Designing a minibinder for a peptidyl-prolyl cis-trans isomerase

The target is a peptidyl-prolyl cis-trans isomerase from Sphingomonadales.

Target sequence: MARGERPISPLRIALLLLQAAPIQAPAAEAPLSSVTTASGLRFEVLQVGTGRRPRPGDAVLVTYVGRLADGTIFDSATRPVGLSVSGAIPGFTEALLLMNEGGRYRFVIPARLAYGTRGRPGVVPPNSALDFTLSLLRVGRPAAAH

Starting binder sequence: SKERRRFEATKRWFLTQMRPRREDIREAREEGDREAAREALEELRELQREYLEFLRENAEFLQ

Folding the sequences together gives this model.
């Protein structure tokens, strides 16, 4: 049925999302469906992914926007970036492990799963929770370790 | 720079994903599974197309 149609590539999906940045996104916090994990990570599904779930040894392609409590963007990747699942701060790693490829989630990462009481001088104050909107574009397989 | 490190990490992601697809093709051919080989080749070609698009979009880092 869909032989003449190919899935939109992750790079095209990311570009479309960037181009569709509204004139002003409303402060549209997703209501009611947030979940808190045992570690204290809070998450909310904005778009369900249908692909596979990453494992700790995987590398992924993502886009994200990270905000402090005052709304300041402290970090973002608006074009797809590759990163190791296990190489990020603990809360970001846990967030990735909760997603499926194609998904978009909002995460609130408590400070102890992020930069803790030290923060990142000049970038993230001490004891900061981090608010990420994260799109998981591709889940790669590990290089053949065997 | 941060942007160059991100470019290099993303380039590495693409290059390391192609190797398992080549292995899938080899394994399918050794087993005589023509459909699995064709599917694996199509996946490799899609990764290659995405990689070329990534390079074009990030051409400032190629020089």
């Amino acid at each position: 049925m869909a032989r003449g149609e190919r899935p939109i590539s992750p790079l095209r999906i990311a570009l479309l999302l960037l181009q569709a940045a509204p004139i002003q996104a409303p402060a549209a916090e997703a209501p009611l469906s947030s979940v808190t994990t045992a570690s204290g990570l809070r998450f909310e599904v904005l778009q369900v992914g249908t692909g596979r779930r990453p494992r700790p040894g995987d590398a992924v392609l993502v886009t994200y926007v990270g905000r402090l409590a005052d709304g300041t963007i402290f970090d973002s990747a608006t074009r797809p970036v590759g990163l190791s699942v296990s190489g990020a701060i603990p809360g970001f790693t846990e967030a990735l492990l909760l997603m499926n490829e194609g998904g978009r989630y909002r995460f609130v990462i408590p400070a102890r799963l992020a930069y803790g009481t030290r923060g990142r001088p000049g970038v993230v104050p001490p004891n900061s929770a981090l608010d990420f909107t994260l799109s998981l574009l591709r889940v790669g397989r590990p290089a053949a370790a065997h | 720079s941060k942007e160059r490190r991100r470019f290099e990490a993303t380039k590495r992601w693409f290059l390391t994903q192609m190797r398992p697809r080549r292995e899938d093709i080899r394994e399918a051919r050794e087993e005589g599974d023509r459909e699995a080989a064709r599917e694996a080749l199509e996946e490799l070609r899609e990764l290659q197309r995405e990689y070329l698009e990534f390079l074009r979009e990030n051409a400032e880092f190629l020089q």

Every structure and every verdict on binding here comes from computation, not measurement.

Does E50K/F54H make the binder–target association less stable? Yes, the predicted association becomes far less stable. In the binder's second helix, Glu50 forms a salt bridge with target Arg138 and rests against target Ser9, while Phe54 grazes target Leu11. The mutant cannot be placed reliably on the target. Lysine probably turns attraction to Arg138 into repulsion, though the histidine may share the blame. The starting binder remains the parent sequence, the best design so far, on which each mutant is built.

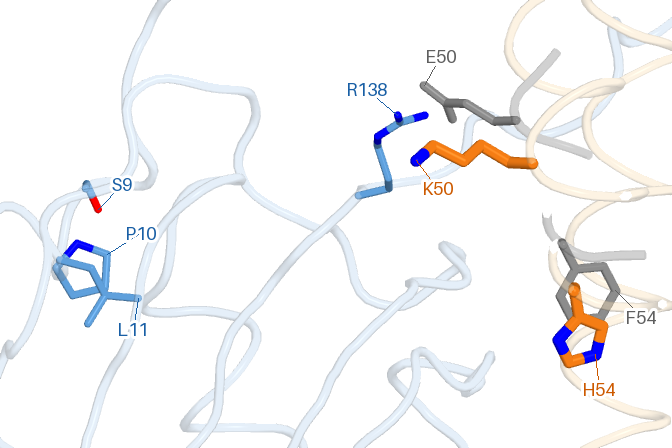
E50K/F54H near target Ser9, Leu11 and Arg138, with old side chains in gray, new ones in orange and target residues in blue. These views use one predicted model apiece and draw its polar contacts as dashes; the text counts only contacts that most of the models share.

After P20K/D24N, does the binder bind the target more or less avidly? Much less avidly, the prediction suggests. In the binder's first helix, Pro20 brushes target Arg141 and Pro142, and Asp24 pairs with Arg141. No dependable binding arrangement emerges for the mutant. Adding a positive charge and removing a negative one could both be unwelcome beside an arginine, but their effects cannot be separated here. Neither substitution is kept.

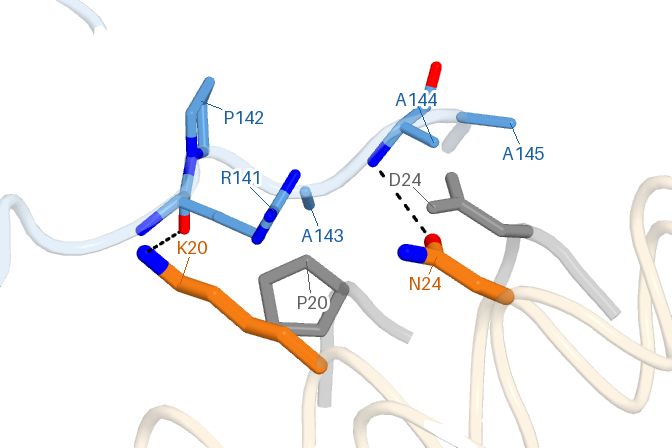
P20K/D24N beside the target stretch from Arg141 to Ala145.

Is binding tighter, looser or the same with K2R? It is predicted to be tighter. Near the start of the binder's first helix, lysine and arginine both form a salt bridge with target Asp75, so the contacts alone do not explain the gain. Arginine's broad, flat guanidinium group may engage the carboxylate more effectively. K2R joins the parent sequence.

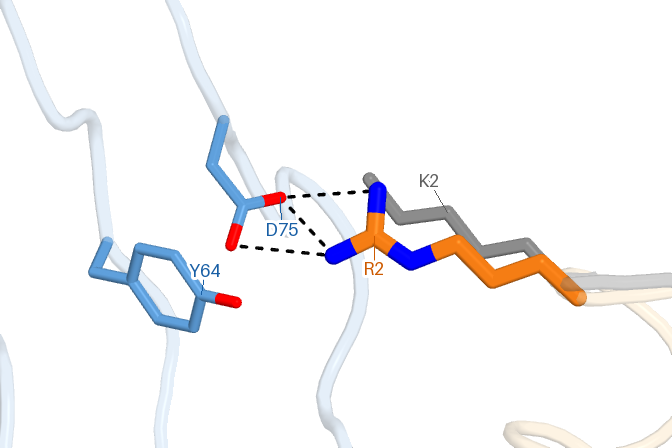
K2R with target Tyr64 and Asp75.

Does the W13F mutant bind less well than the parent sequence? Yes, it is expected to bind less well. Binder Trp13, in the first helix, lies against target Ala59, Val60, Leu61, Arg138 and Gly140, and hydrogen-bonds to the backbone of Ala59. Phenylalanine covers the same residues but has no ring NH to donate that bond. Binder Leu47 gains a contact with target Arg138, which apparently does not compensate in this sequence. The parent keeps Trp13.

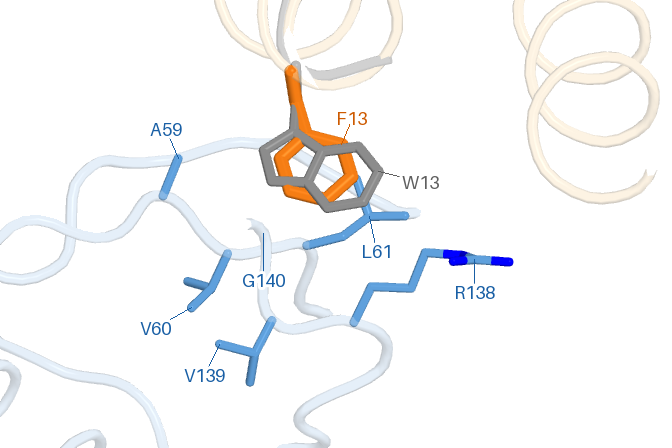
W13F against target Ala59 to Leu61 and Arg138 to Gly140.

Does R6L/E57Q destabilize the association? Yes, the modelled complex is less stable. Arg6, in the binder's first helix, forms a salt bridge with target Asp75, hydrogen-bonds to Tyr64 and the Ser76 backbone, and leans on Ala77 and Val81. Leucine retains only the Val81 contact, although binder Arg2 picks up the bond to Ser76. In the second helix, binder Gln57 keeps the backbone hydrogen bond that Glu57 makes to target Arg79. The lost arginine network is the likelier cause, though not an isolated one, and the pair is dropped.

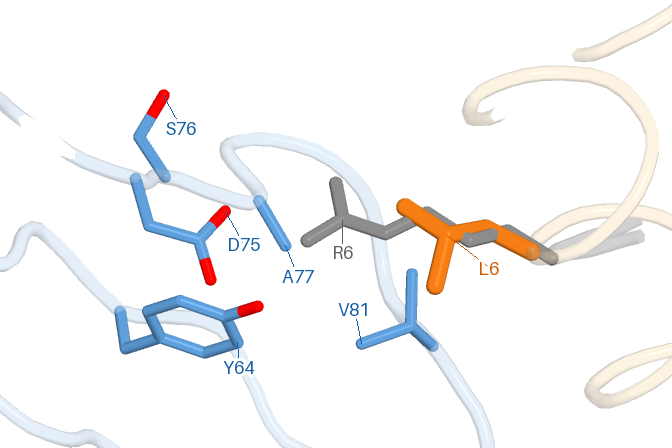
R6L among target Tyr64, Asp75, Ser76, Ala77 and Val81.

With R6V/E27H, is binding more or less avid? Less avid, going by the prediction. Valine at binder position 6 also touches only target Val81. Farther along the first helix, binder Glu27 hydrogen-bonds to target His146, whereas His27 simply rests against it. Binder Arg21 gains a contact with target Arg141. Two mutants that replace Arg6 with a nonpolar residue now fare worse, suggesting that its polar bonds matter, although each carries a second substitution. The parent is unchanged.

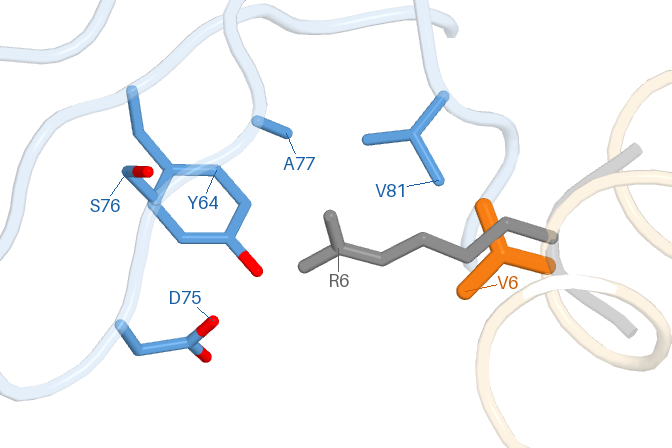
R6V with target Tyr64, Asp75 to Ala77, and Val81.

What is the verdict on E43D: tighter, looser or the same? Predicted binding is about the same. Glu43, in the binder's second helix, forms a salt bridge with target Arg141. Aspartate, one carbon shorter, makes no lasting contact, and binder Arg21 comes close to the like-charged target Arg138. This particular bridge seems dispensable, perhaps because binder Asp24 also pairs with Arg141. Glu43 stays.

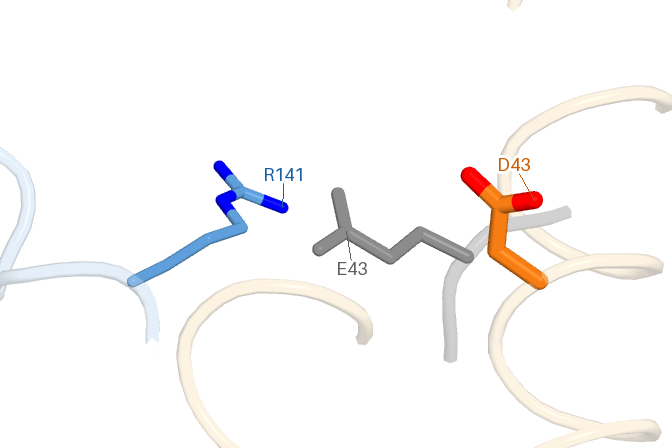
E43D near target Arg141.

Does the A9S mutant bind less well than the parent sequence? No, it is predicted to bind about as well. Ala9, in the binder's first helix, only skims target Gly82, while serine hydrogen-bonds to that residue's backbone. Meanwhile, binder Thr10 loses its contact with target Val81. The gain and loss may cancel, and the substitution is not adopted.

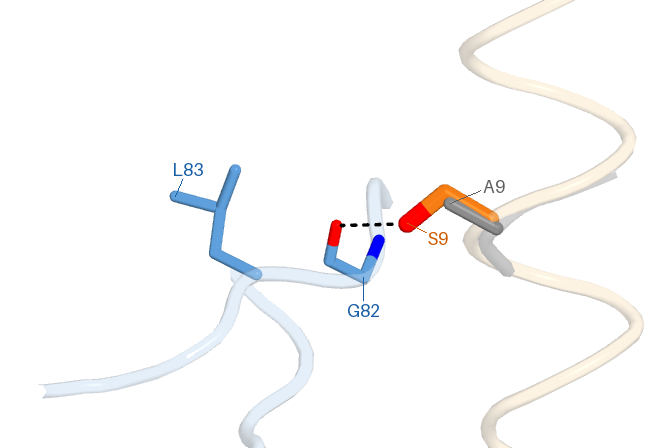
A9S beside target Gly82 and Leu83.

Is the association less stable with D24W? Yes, its computed stability falls. Binder Asp24 gives up its salt bridge with target Arg141, and tryptophan finds no consistent partner despite its large surface. A negative charge appears more useful than bulk facing this target loop, which also fits the result for P20K/D24N. Asp24 is retained.

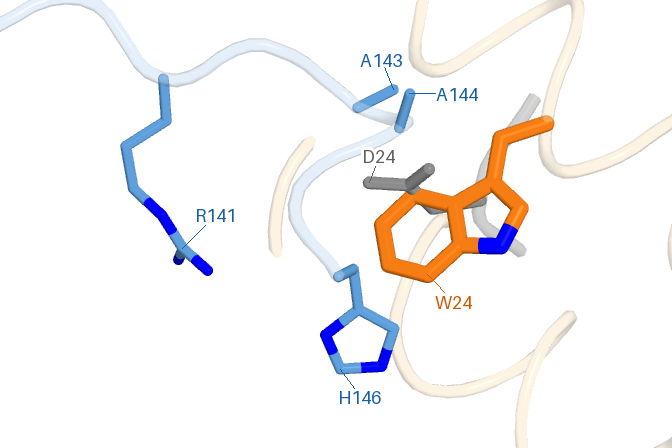
D24W near target Arg141, Ala143, Ala144 and His146.

After R2F, does the binder hold the target more or less avidly? Far less avidly, according to the model. The salt bridge from binder position 2 to target Asp75 disappears and the binder shifts, leaving phenylalanine in only glancing contact with target Arg120. Binder Trp13 now also touches target Gly82, and binder Arg21 approaches target Arg138, a like charge. The ion pair with Asp75 probably helps hold this end of the helix in position. Arg2 remains.

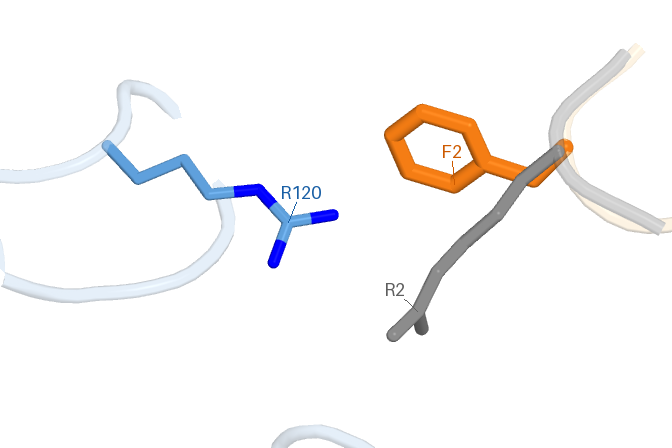
R2F with target Arg120, the old binder laid onto the new pose.

Does W13F/Q17E give tighter, looser or unchanged binding? Tighter, as predicted by the model. Binder Phe13 again keeps the packing of tryptophan without the hydrogen bond to target Ala59. One helical turn along, binder Glu17 does what Gln17 does, lying against target Gly140 and hydrogen-bonding to the Arg141 backbone. Elsewhere, binder Pro20 settles against target Arg141, while binder Leu47 touches target Arg138 and binder Arg21 nears it.

Since W13F alone fares worse in the same parent, Q17E makes the difference, at least alongside Phe13. Its direct contacts are unchanged, so the benefit may come from placing a negative charge near the two target arginines. Both substitutions enter the parent sequence.

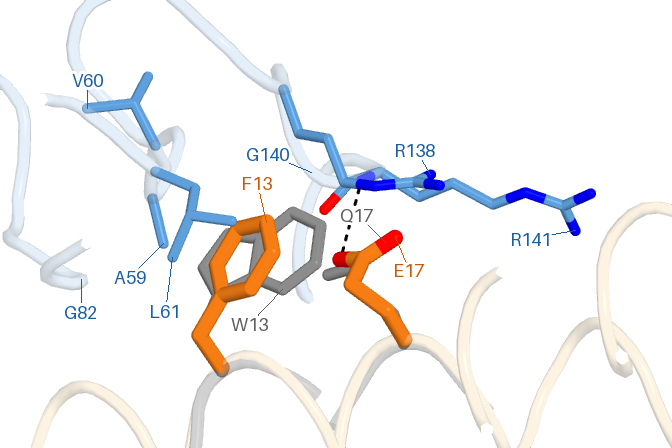
W13F/Q17E with target Ala59 to Leu61, Gly82, Arg138, Gly140 and Arg141.

Does the E17L mutant bind less well than the parent sequence? Yes, it is expected to bind far less well. Binder Glu17 touches target Gly140 and bonds to the Arg141 backbone, but with leucine no trustworthy complex is predicted. Glutamine and glutamate can both hydrogen-bond through their side chains and leucine cannot, so this position probably needs a polar tip, preferably a negative one. Glu17 is kept.

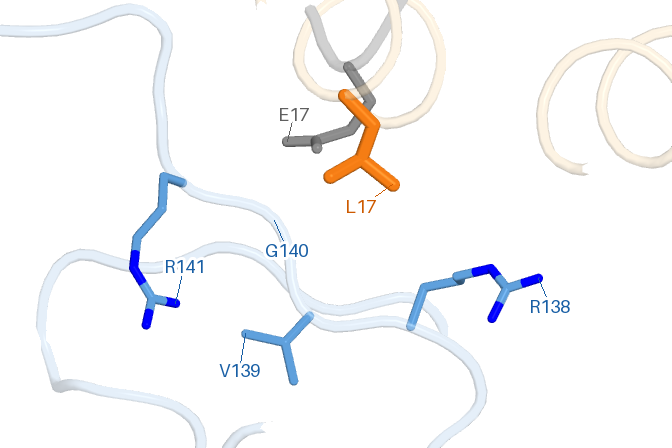
E17L beside target Arg138, Val139, Gly140 and Arg141.

Does R2H make the association less stable? Yes, it is modelled as less stable. Histidine at binder position 2 hardly reaches target Asp75, where arginine forms a salt bridge, and binder Arg6 loses its hydrogen bond to target Tyr64. Histidine is shorter and mostly uncharged at neutral pH. Taken with lysine and phenylalanine, this suggests the position needs both reach and positive charge. The parent keeps Arg2.

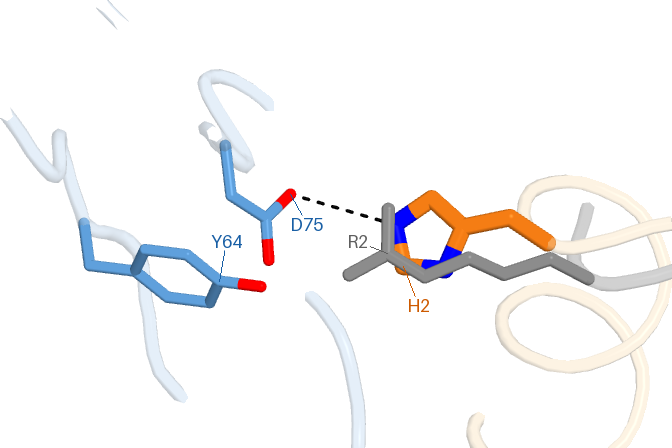
R2H near target Tyr64 and Asp75.

Following T10I/E50A, is binding more or less avid? The prediction is much less avid. Thr10, in the binder's first helix, sits against target Val81 and hydrogen-bonds to the Gly82 backbone, while binder Glu50 pairs with target Arg138. The mutant has no reliably modelled position on the target. Isoleucine lacks the hydroxyl and alanine lacks the charge, so either loss could be responsible. Both substitutions are discarded.

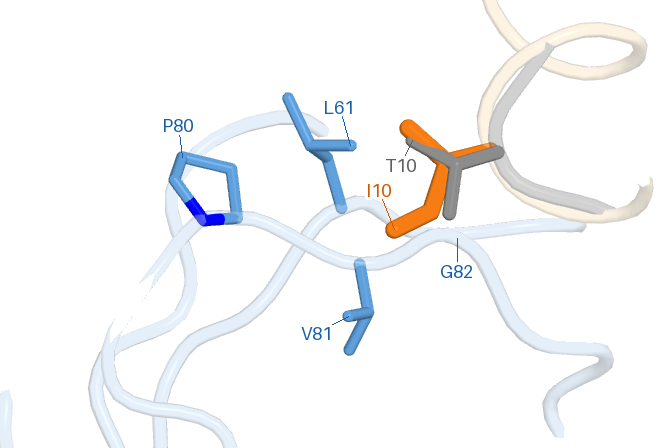
T10I with target Leu61, Pro80, Val81 and Gly82, the mutant laid onto the earlier design's pose.

Tighter, looser or the same: what does P20N do to binding? It is predicted to tighten it. Binder Pro20 merely rests on target Arg141, whereas asparagine hydrogen-bonds to the backbone of both Arg141 and Pro142. Binder Glu43 gains a salt bridge with target Arg138, and binder Arg21 is no longer close to that like charge. A small neutral amide seems to suit the loop's backbone without adding positive charge as the earlier lysine does, and removing proline may also steady the helix. P20N is carried into the parent sequence.

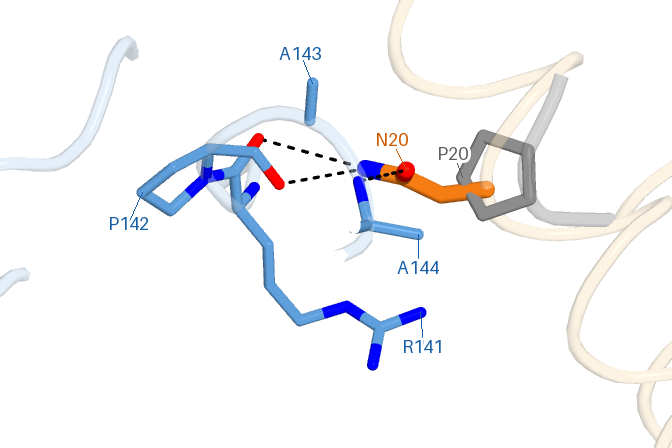
P20N alongside target Arg141, Pro142, Ala143 and Ala144.

Does the F13W mutant bind less well than the parent sequence? Yes, its predicted binding is weaker. Tryptophan at binder position 13 restores the hydrogen bond to target Ala59 and covers the same patch as phenylalanine. However, binder Glu43 loses its salt bridge with target Arg138, and binder Leu47 loses its contact there too. The larger ring may hinder the second helix's access to that arginine. The preferred ring thus appears to depend on the surrounding sequence, and with Glu17 and Asn20 present, Phe13 stays.

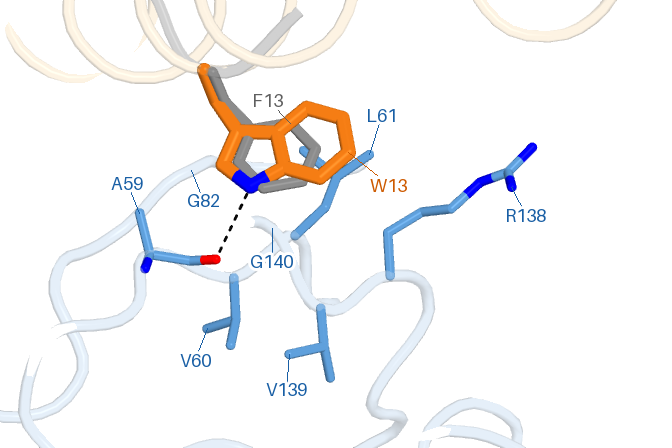
F13W with target Ala59 to Leu61, Gly82, and Arg138 to Gly140.

Does E27N leave the association less stable? No, predicted stability is about the same. In this parent, binder Glu27 no longer has its earlier hydrogen bond to target His146, and asparagine makes no persistent contact either. The position appears peripheral, and the substitution is not kept.

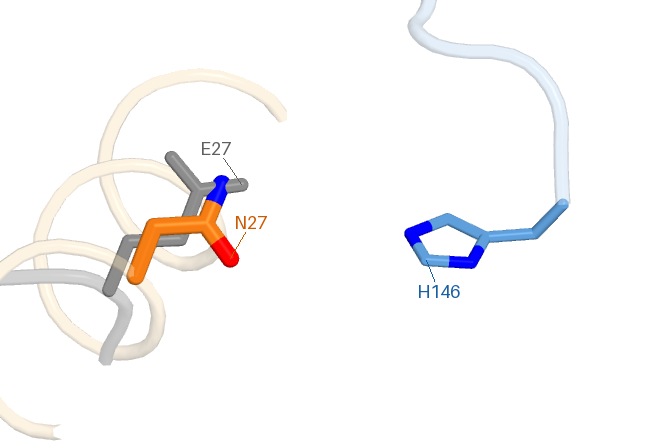
E27N near target His146.

The best design overall carries K2R/W13F/Q17E/P20N. It is predicted to bind far better than the starting binder, through a confidently modelled interface.

Final binder sequence: SRERRRFEATKRFFLTEMRNRREDIREAREEGDREAAREALEELRELQREYLEFLRENAEFLQ

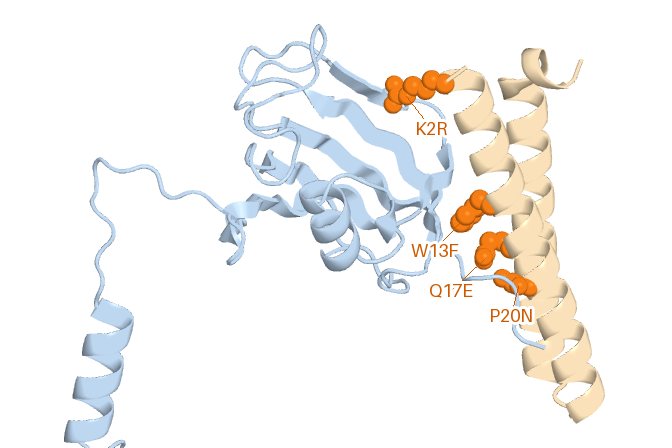
The whole final complex, with the target in pale blue, the binder in pale orange and side chains that differ from the start as orange spheres.

The predictions favor a binder whose first helix matches each part of the target in turn. Facing target Asp75, they favor long, positive side chains: arginine at binder position 2, and Arg6, which also bonds to target Tyr64 and Ser76. In the middle, binder Thr10 supplies packing and a hydrogen bond at target Val81 and Gly82, though it is never tested alone. An aromatic ring at binder position 13 covers target Ala59 to Leu61, with Phe14 beside it. Tryptophan is preferred in the earlier sequence, and phenylalanine once Glu17 and Asn20 are present.

Around target Arg138 and Arg141, the predictions favor acids and backbone hydrogen bonds. Binder Glu17 and Asn20 bond to the target loop's backbone, and binder Asp24 pairs with Arg141. From the second helix, binder Glu43, Glu46 and Glu50 pair with Arg138 while Leu47 rests against it. Both mutants that lose Glu50 fare far worse, although each has another substitution. Binder positions 9, 27 and 43 tolerate the conservative changes tried singly.

The predictions argue against uncharged residues at binder position 2 and nonpolar ones at 17 or 24. Less certainly, because the evidence comes from paired substitutions, they also argue against nonpolar replacements for binder Arg6 and against new positive charges facing the target's arginines.